Biochemist: Two sequences to begin with. The target is a ParE-like toxin from Hyphomicrobiales, the toxin half of a type II ParDE toxin-antitoxin system: MEIVYLPSAVADLQWMRLYYSRVFPQGARRARQHLLATERLLADNPYAGEATGIADVREFPIRRTPFSIIYRVRSRRLEILRVWDQRGDPHKLGF
The binder is an antibody Fv, given as its heavy and light variable domains and numbered sequentially along each chain: VH: EVQLVESGGGLVQPGGSLRLSCAASGFFFDYYDMSWVRQAPGKGPEWVANIKADGDETHYVDSVKGRFTISRDNAKNSLYLQMNSLRAEDTAVYYCARLTQLFYIFLYWGQGTLVTVSS VL: DIQMTQSPSSLSASVGDRVTVTCRASEFISKYLNWYQQKPGKAPKVLIYAASRLYSGVPSRFSGSGSGTDFTLTISSLQPEDFATYYCQQARKLPYTFGQGTKLEIK

A model of the two together, with the target as the first chain:
Amino acid sequence: MEIVYLPSAVADLQWMRLYYSRVFPQGARRARQHLLATERLLADNPYAGEATGIADVREFPIRRTPFSIIYRVRSRRLEILRVWDQRGDPHKLGF
Amino acid sequence: EVQLVESGGGLVQPGGSLRLSCAASGFFFDYYDMSWVRQAPGKGPEWVANIKADGDETHYVDSVKGRFTISRDNAKNSLYLQMNSLRAEDTAVYYCARLTQLFYIFLYWGQGTLVTVSS
Amino acid sequence: DIQMTQSPSSLSASVGDRVTVTCRASEFISKYLNWYQQKPGKAPKVLIYAASRLYSGVPSRFSGSGSGTDFTLTISSLQPEDFATYYCQQARKLPYTFGQGTKLEIK
């Protein structure tokens, strides 16, 4: 299944990259590896993510990071809506 | 489909010990934090303990600290609760549960296993 | 620890009635509150999360409201299958705590 990052998730990736570059640079390589592994896992297992209660929206954690992939499944693609810091206020998800 | 199956409940005397197990299937177990939740007869559920996905951090309700130990074996997709120095007030149905990471919902529960602490 | 207090402890109502259950937190929890339904011999099932959001697949007769410390679950038109015990749960901080429950009986 094709992985597509929507504009909101692209902004979250920029935040995640900044977080690791300034706060925890020693973890940046492993965090990128875990993100890529998570993308491959979800591409092969699109329904592996946890139902959020929001219709069609699922959450899957990125291992050894405080971040999760928030996504939905479409017929030909998996749309990544957010790369979300789990410690953030979920009322700010925008949906 | 997510399945959680508890085992190891039974009748035990005060001061005794018991070990609960939970077999997990239908999800990537090593990606998720896991909890034990108990429910005494006629009462609301009570969160007991939590363990992080990689097993490196645990949390307990104060009434069980020093007596209960939560653990996991990610290779076996299994969650455990070692209960020592059991008291009558520990009598409850014990559930293996998975807490959602976004809104902290106890979304997935096993069928429960009964622990009775009685002389 | 955040104590959750539900009211009433039990109530009886007829099919078609509007039913209201309240939950009060001992400290500010914003909208971090979930509501569950539990039938005898079963684990609880989520109805409402984040105080007012209907969980996917839950009938629209269920609704939630409130923020801060005072919260309400409403069933707009009671059905026979709504006989159960209802629990609120705070999701603000560990330990996540539940109310003592409200038992709903159908006349």
What does the site look like?

Structural biologist: It is mixed. The toxin offers a greasy patch around Leu41, Phe60 and Pro61, acidic residues at Glu50 and Asp89, basic ones at Arg63 and Arg64, and a loop running from Gln86 to Phe95. In the starting design the heavy chain covers the greasy patch, Glu50 and the arginines, while the light chain covers Gly53 and the stretch from Asp89 to Phe95. The structures and the binding outcomes are all computed estimates, and only experiments could confirm them.

Biochemist: The starting design is the first template. Take the double mutant with heavy tyrosine 32 to phenylalanine, in CDR-H1, and light tyrosine 32 to arginine, in CDR-L1. Does it help or hurt?

Structural biologist: It helps, according to the prediction, and becomes the template. Heavy Phe32 keeps its predecessor's place against the toxin's Glu50, Phe60 and Pro61. Light Tyr32 had a hydrogen bond to Asp89 and contact with Pro90 and His91; light Arg32 forms a salt bridge with Asp89 instead. Opposite charges probably suit that spot, but the two replacements are not separated.

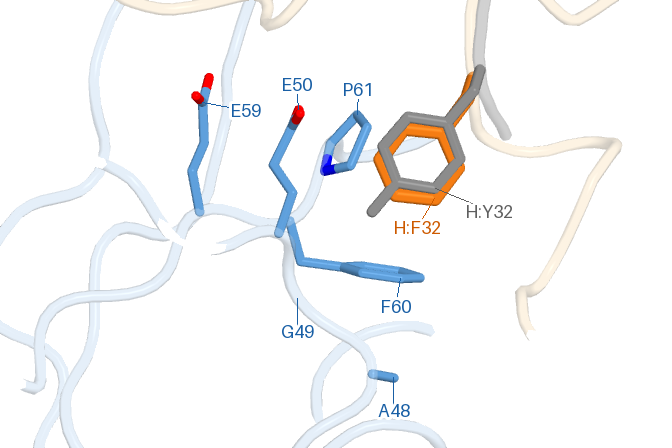
Heavy tyrosine 32 to phenylalanine, old side chain gray and new one orange, near the toxin's Glu50, Phe60 and Pro61 in blue. These views use one predicted model apiece and draw its polar contacts as dashes; the text counts only contacts that most of the models share.

Biochemist: Next, heavy tyrosine 31 to isoleucine, also in CDR-H1. Beneficial, detrimental or neutral?

Structural biologist: Detrimental, with a large predicted loss, so the template stays. Tyr31 lies against the toxin's Leu41, Phe60 and Arg63. The mutant's modelled placement is too uncertain to read contacts from. Isoleucine is greasy but has no aromatic ring, which may be what this spot misses.

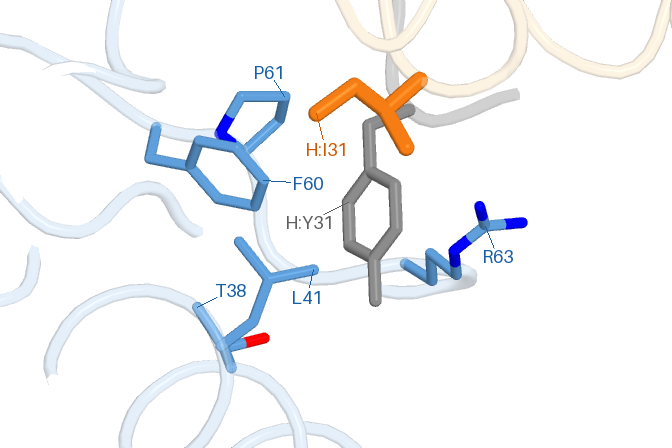
Heavy tyrosine 31 to isoleucine, near the toxin's Leu41, Phe60 and Arg63.

Biochemist: True or false: heavy glutamine 101 to leucine, in CDR-H3, makes the antibody a weaker binder of the toxin.

Structural biologist: False; predicted binding barely shifts, and the template stays. Gln101 touches Pro61 and Gln86 and hydrogen-bonds to Gln86. Leu101 gives that up, leans on Glu50, Glu59 and Pro61, and its own backbone hydrogen-bonds to Glu50. The new contacts may roughly repay the lost ones.

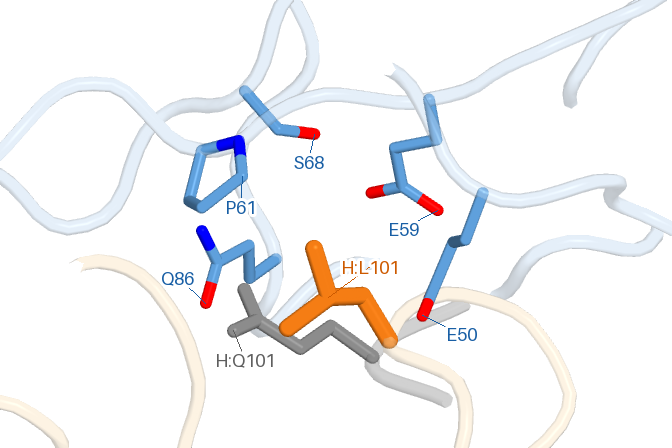
Heavy glutamine 101 to leucine, near the toxin's Glu50, Glu59, Pro61 and Gln86.

Biochemist: Now a triple mutant: heavy phenylalanine 28 to methionine in CDR-H1, heavy threonine 100 to lysine in CDR-H3, and light tyrosine 49 to tryptophan in the framework. Is it predicted to bind the toxin more strongly?

Structural biologist: No, it appears to bind far more weakly, and the template stays. Phe28 fills a pocket formed by Leu41, Asn45, Ala48 and Phe60, Thr100 touches Glu50, and light Tyr49 touches Gly53 and hydrogen-bonds to the backbone of Ile54. The mutant's pose is unreliable, so nothing shows which replacement does the damage.

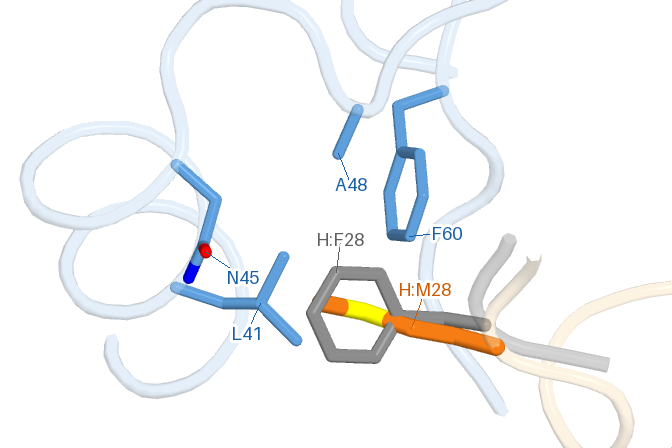
Heavy phenylalanine 28 to methionine, near the toxin's Leu41, Asn45, Ala48 and Phe60.

Biochemist: Back to one position. Is the heavy tyrosine 31 to serine mutant a weaker or stronger partner for the toxin?

Structural biologist: Weaker, by the prediction, though the drop is smaller than with isoleucine. The template stays. Ser31 still reaches Phe60 but loses Leu41 and Arg63. Serine is probably just too small to cover what tyrosine covers.

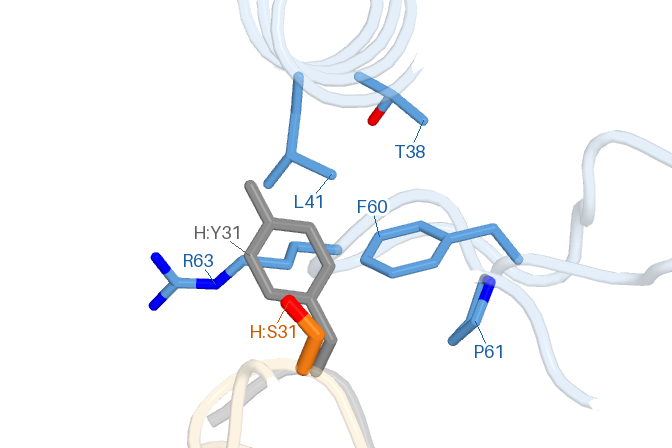
Heavy tyrosine 31 to serine, near the toxin's Leu41, Phe60 and Arg63.

Biochemist: Another triple: heavy phenylalanine 32 back to tyrosine, heavy glutamine 101 to arginine, and light lysine 31 to serine in CDR-L1. Does it help or hurt?

Structural biologist: Neither, as far as the prediction can tell; the template stays. Arg101 gains a good deal: a salt bridge with Glu59 and hydrogen bonds to Ser68, Gln86 and the backbone of Pro66 and Phe67. Tyr32 keeps Phe60 and Pro61 but not Glu50, and light Ser31 all but loses His91. Gains and losses may cancel, though the mutant cannot prove it.

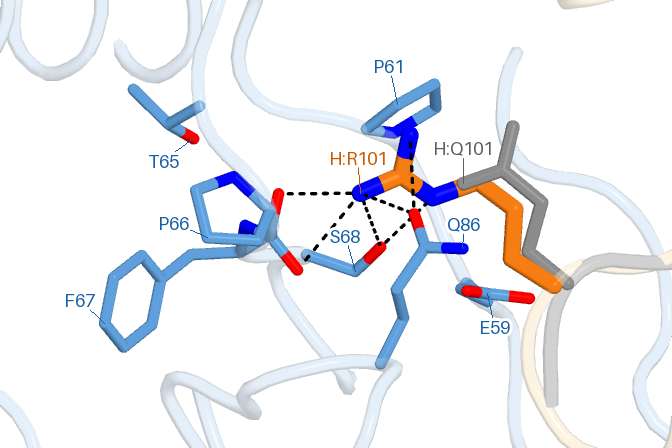
Heavy glutamine 101 to arginine, near the toxin's Glu59, Pro61, Phe67, Ser68 and Gln86.

Biochemist: Choose a label, beneficial, detrimental or neutral, for heavy tyrosine 31 to phenylalanine, phenylalanine 32 to leucine and threonine 100 to isoleucine together.

Structural biologist: Detrimental, by a wide predicted margin. The template stays. These side chains face Leu41, Phe60, Pro61, Arg63 and Glu50, but the mutant has no dependable pose. All three replacements are greasy, so bulk grease alone does not seem to satisfy this area; which one matters most is open.

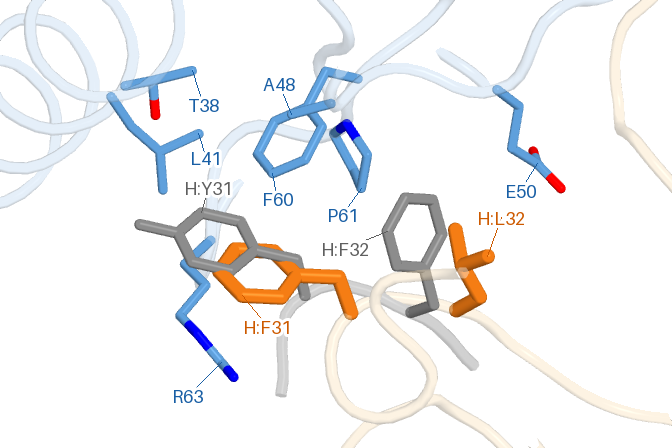
Heavy tyrosine 31 to phenylalanine and phenylalanine 32 to leucine, near the toxin's Leu41, Glu50, Phe60, Pro61 and Arg63.

Biochemist: True or false: heavy tyrosine 31 to phenylalanine, heavy tyrosine 108 to glutamate in CDR-H3 and light arginine 53 to methionine in CDR-L2 together make a weaker binder.

Structural biologist: True, it is predicted to become much weaker, and the template stays. Tyr108 sits at the edge of Glu50 and Ala51, and light Arg53 hydrogen-bonds to the backbone of Phe95. The new pose cannot be trusted. A glutamate near Glu50 risks repulsion between like charges, but the blame cannot be assigned.

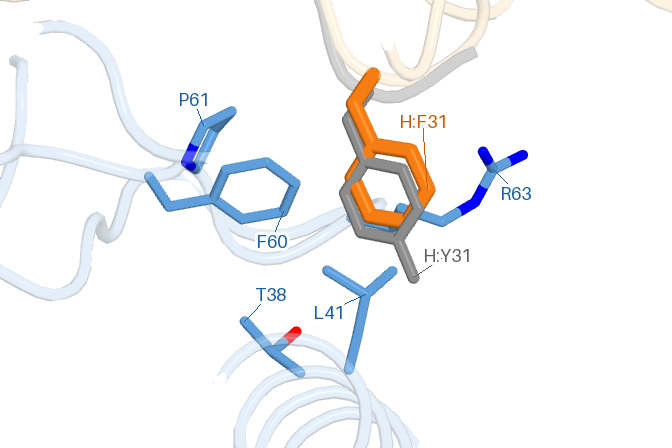
Heavy tyrosine 31 to phenylalanine, near the toxin's Leu41, Phe60, Pro61 and Arg63.

Biochemist: Next, heavy aspartate 30 to asparagine in CDR-H1, heavy glutamine 101 to arginine, and light tyrosine 55 to arginine in CDR-L2. Is this mutant predicted to bind more strongly?

Structural biologist: Yes, it appears to bind more strongly, and it becomes the template. Asn30 gives up a salt bridge with Arg63. Arg101 keeps Pro61 and Gln86 and adds hydrogen bonds to the backbone of Thr65 and Phe67. Light Arg55 trades contact with Gly53 for hydrogen bonds to the backbone of Ala51 and Thr52. The two long, polar arginines plausibly outweigh the lost salt bridge, but that is a reading of the set, not of any one replacement.

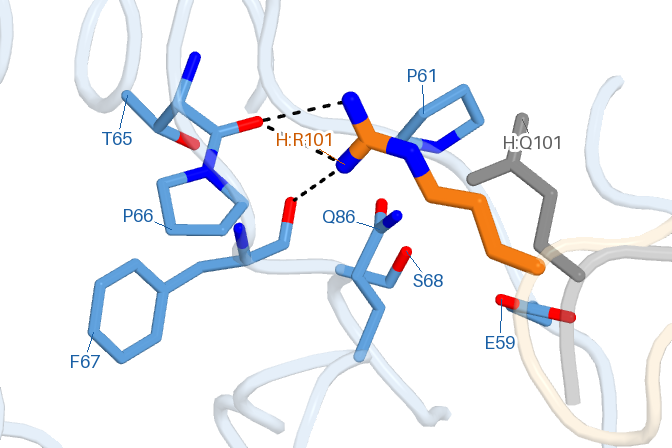
Heavy glutamine 101 to arginine, near the toxin's Pro61, Thr65, Phe67 and Gln86.

Biochemist: On that template, heavy phenylalanine 28 to histidine, phenylalanine 32 to isoleucine, and lysine 52 to asparagine in CDR-H2. A weaker or stronger partner?

Structural biologist: Much weaker, the prediction says, so the template stays. Phe28 and Phe32 both rest on Phe60, while Lys52 only grazes Gln86. No reliable pose exists for the mutant. Losing two aromatic rings from a greasy patch is a likely cause, though the three replacements remain entangled.

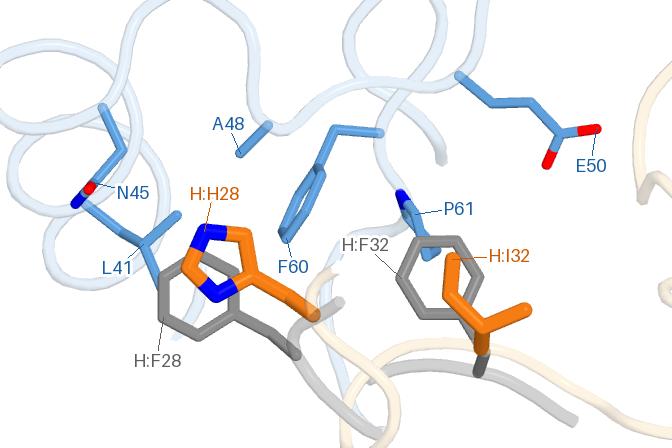
Heavy phenylalanine 28 to histidine and phenylalanine 32 to isoleucine, near the toxin's Leu41, Asn45, Ala48, Phe60 and Pro61.

Biochemist: A single replacement in CDR-H3: heavy phenylalanine 103 to glycine. Does it help or hurt?

Structural biologist: It helps, in the predictions, and is the new template. Phe103 lies against Pro90, and Gly103 nearly abandons it. Elsewhere, light Ala50 now meets Pro90, heavy Arg101 adds a hydrogen bond to the backbone of Ile62, and light Arg32 gains one to the backbone of Arg87. Removing a bulky side chain may let its neighbours settle closer.

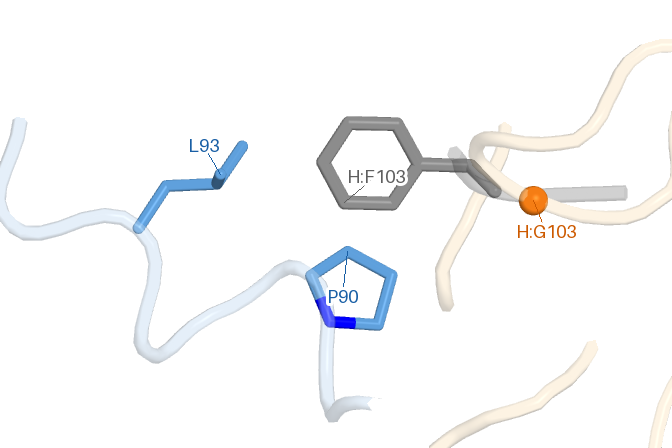
Heavy phenylalanine 103 to glycine, near the toxin's Pro90 and Leu93.

Biochemist: Heavy asparagine 30 back to aspartate: beneficial, detrimental or neutral?

Structural biologist: Neutral, by the prediction, and the template stays. Asp30 regains its salt bridge with Arg63, but heavy Asp54 loses its own to the same arginine. One acid seems simply to replace another.

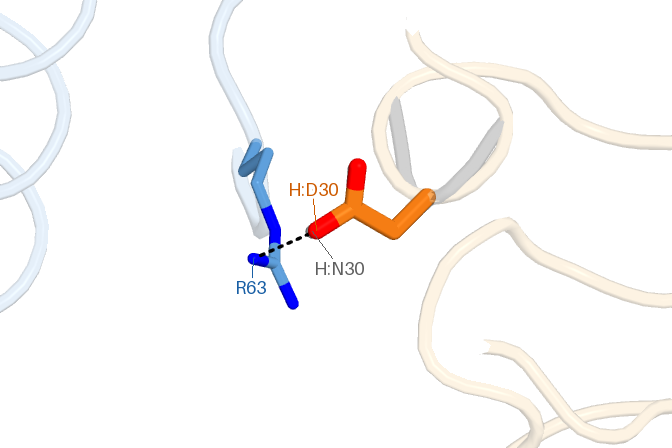
Heavy asparagine 30 to aspartate, near the toxin's Arg63.

Biochemist: True or false: light arginine 53 to asparagine weakens the binder.

Structural biologist: False; its predicted binding hardly moves, and the template stays. Arg53 touches Ile54 and His91 and hydrogen-bonds to the backbone of Pro90 and Phe95. Asn53 only brushes Pro90 and His91. The contacts alone would suggest a loss, so they do not explain this result.

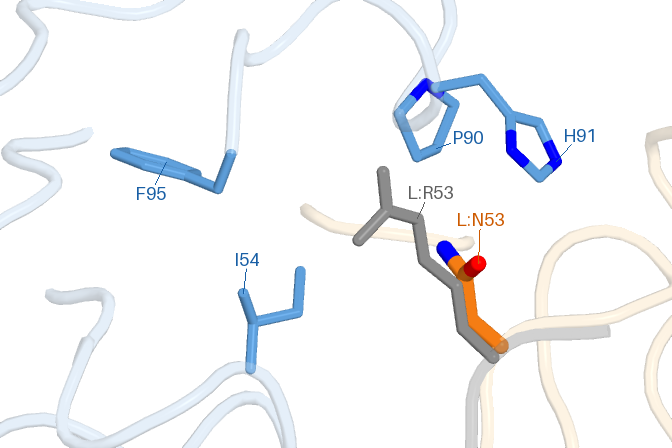
Light arginine 53 to asparagine, near the toxin's Ile54, Pro90, His91 and Phe95.

Biochemist: Three in the heavy chain: aspartate 56 to glutamate in CDR-H2, with leucine 102 to isoleucine and leucine 107 to histidine in CDR-H3. Is the mutant predicted to bind more strongly?

Structural biologist: No, it appears to bind more weakly, and the template stays. Glu56 gains a salt bridge with Arg64, and His107 a hydrogen bond to Glu50. Against that, Ile102 loses Thr52 and Trp84 while keeping Pro90 and Leu93, and Asp54 loses its salt bridge with Arg63. Leucine's shape may suit the greasy contacts at 102 better, but the set does not isolate it.

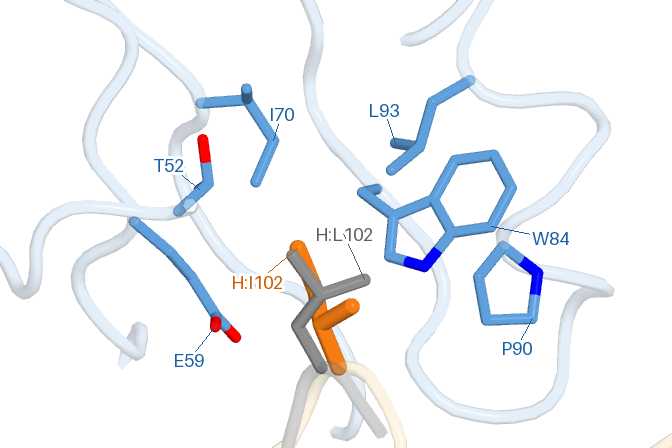
Heavy leucine 102 to isoleucine, near the toxin's Thr52, Glu59, Trp84, Pro90 and Leu93.

Biochemist: Heavy phenylalanine 32 to glycine, heavy arginine 101 to tyrosine and light arginine 53 to alanine. A weaker or stronger partner?

Structural biologist: Far weaker, by prediction; the template stays. Gly32 and light Ala53 have no lasting contact with the toxin. Tyr101 still touches Pro61 and Gln86 but loses every hydrogen bond Arg101 made. Light Ala50 also lets go of His91. Too much polar and aromatic contact probably disappears at once, with the shares unknown.

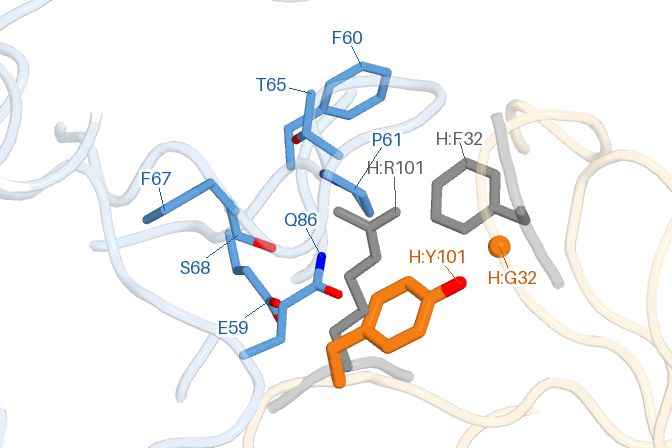
Heavy arginine 101 to tyrosine and phenylalanine 32 to glycine, near the toxin's Phe60, Pro61, Thr65, Phe67 and Gln86.

Biochemist: Do heavy tyrosine 31 to alanine, heavy tyrosine 108 to asparagine and light alanine 50 to serine, in CDR-L2, together help or hurt?

Structural biologist: They hurt, and the predicted loss is large. The template stays. Ala31 keeps Phe60 but drops Leu41, Pro61 and Arg63. Asn108 loses Tyr108's contact and hydrogen bond with Glu50. Light Ser50 changes little, still meeting Pro90 and hydrogen-bonding to His91 through its backbone. The small residue at 31 is a fair suspect, given what serine does there alone.

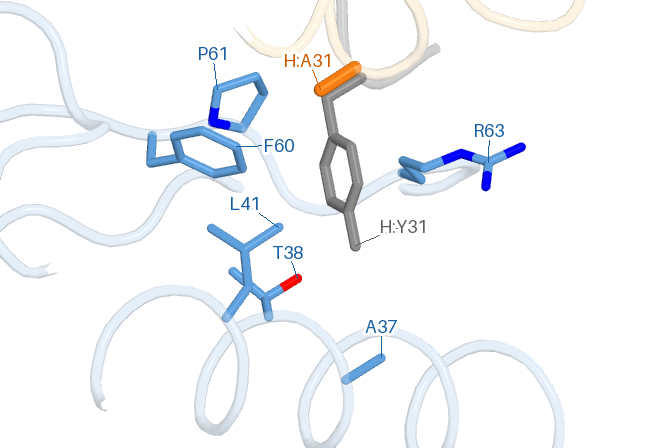
Heavy tyrosine 31 to alanine, near the toxin's Leu41, Phe60, Pro61 and Arg63.

Biochemist: Label this CDR-H3 pair: heavy arginine 98 to histidine with heavy arginine 101 to aspartate.

Structural biologist: Detrimental, with a large predicted loss, and the template stays. Arg98 holds a salt bridge with Glu50, and Arg101 hydrogen-bonds to Gln86 and to the backbone of Ile62, Thr65 and Phe67. The mutant's own pose is not reliable. Losing positive charge opposite Glu50 may matter, but the pair is not split.

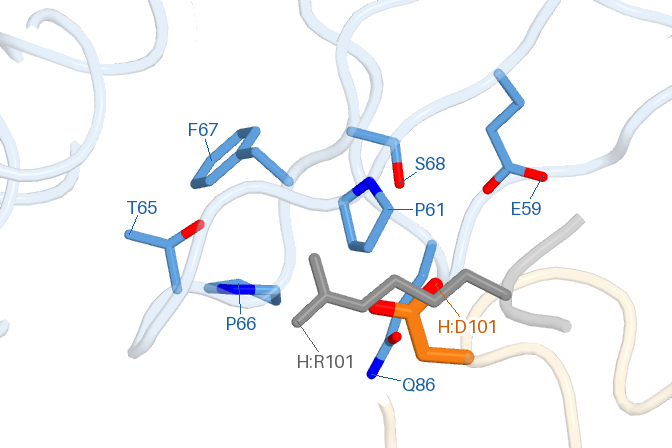
Heavy arginine 101 to aspartate, laid onto the earlier design's pose, near the toxin's Glu59, Pro61, Thr65, Phe67 and Gln86.

Biochemist: True or false: heavy arginine 98 to tyrosine plus light arginine 53 to lysine makes a weaker binder.

Structural biologist: True, it is predicted to become far weaker, so the template stays. Tyr98 still touches Glu50 but cannot form the salt bridge. Light Lys53 keeps Pro90 and His91 but loses Ile54 and the hydrogen bonds to backbone. Since asparagine at light 53 is tolerated, the missing charge at heavy 98 is the likelier cause, though not a proven one.

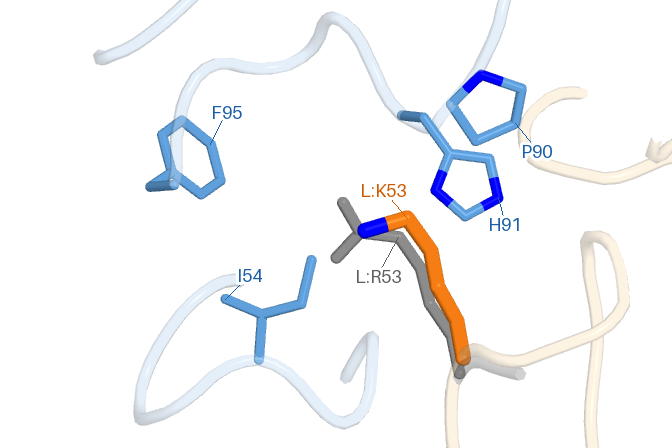
Light arginine 53 to lysine, near the toxin's Ile54, Pro90, His91 and Phe95.

Biochemist: Which design stands as the best, then?

Structural biologist: The one with heavy phenylalanine 103 to glycine, built on the two earlier gains. Against the starting design it carries heavy Asn30, Phe32, Arg101 and Gly103, and light Arg32 and Arg55. It is predicted to bind far more strongly than the start, and its modelled interface is confident: VH: EVQLVESGGGLVQPGGSLRLSCAASGFFFNYFDMSWVRQAPGKGPEWVANIKADGDETHYVDSVKGRFTISRDNAKNSLYLQMNSLRAEDTAVYYCARLTRLGYIFLYWGQGTLVTVSS VL: DIQMTQSPSSLSASVGDRVTVTCRASEFISKRLNWYQQKPGKAPKVLIYAASRLRSGVPSRFSGSGSGTDFTLTISSLQPEDFATYYCQQARKLPYTFGQGTKLEIK

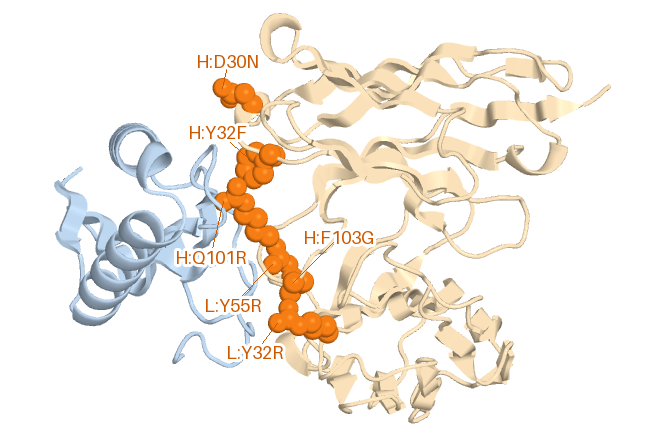
The whole final complex, toxin pale blue and antibody pale orange, with the side chains that differ from the start as orange spheres.

Biochemist: So what does this toxin want from a binder?

Structural biologist: The predictions favor an aromatic anchor first. Heavy Tyr31, over Leu41, Phe60, Pro61 and Arg63, is the best supported position: isoleucine and serine each lose on their own, and phenylalanine and alanine appear only in losing combinations. Beside it, keep Phe28, and phenylalanine or tyrosine at 32. Their other replacements all sit in losing sets, so that advice is less certain.

Next comes charge. Keep heavy Arg98 opposite Glu50; both mutants lacking it fall badly, though each carries a second replacement. An acid at heavy 54 or 30 can serve Arg63, and one seems to be enough. Arginine at light 32, near Asp89 and Arg87, and at light 55, near Ala51 and Thr52, belongs to improved designs, but neither is tested alone.

At heavy 101, arginine reaches the most partners and sits in the best design, yet glutamine and leucine score alike in an earlier template, so its own share is unclear. Glycine is favored over phenylalanine at heavy 103, where bulk appears unhelpful. Light 53 tolerates asparagine.

What to avoid is shrinking or de-aromatizing heavy 31, removing the positive charge at heavy 98, and, more tentatively, placing an acid near Glu50. And a longer list of contacts does not guarantee a better prediction: light 53 loses several at no visible cost.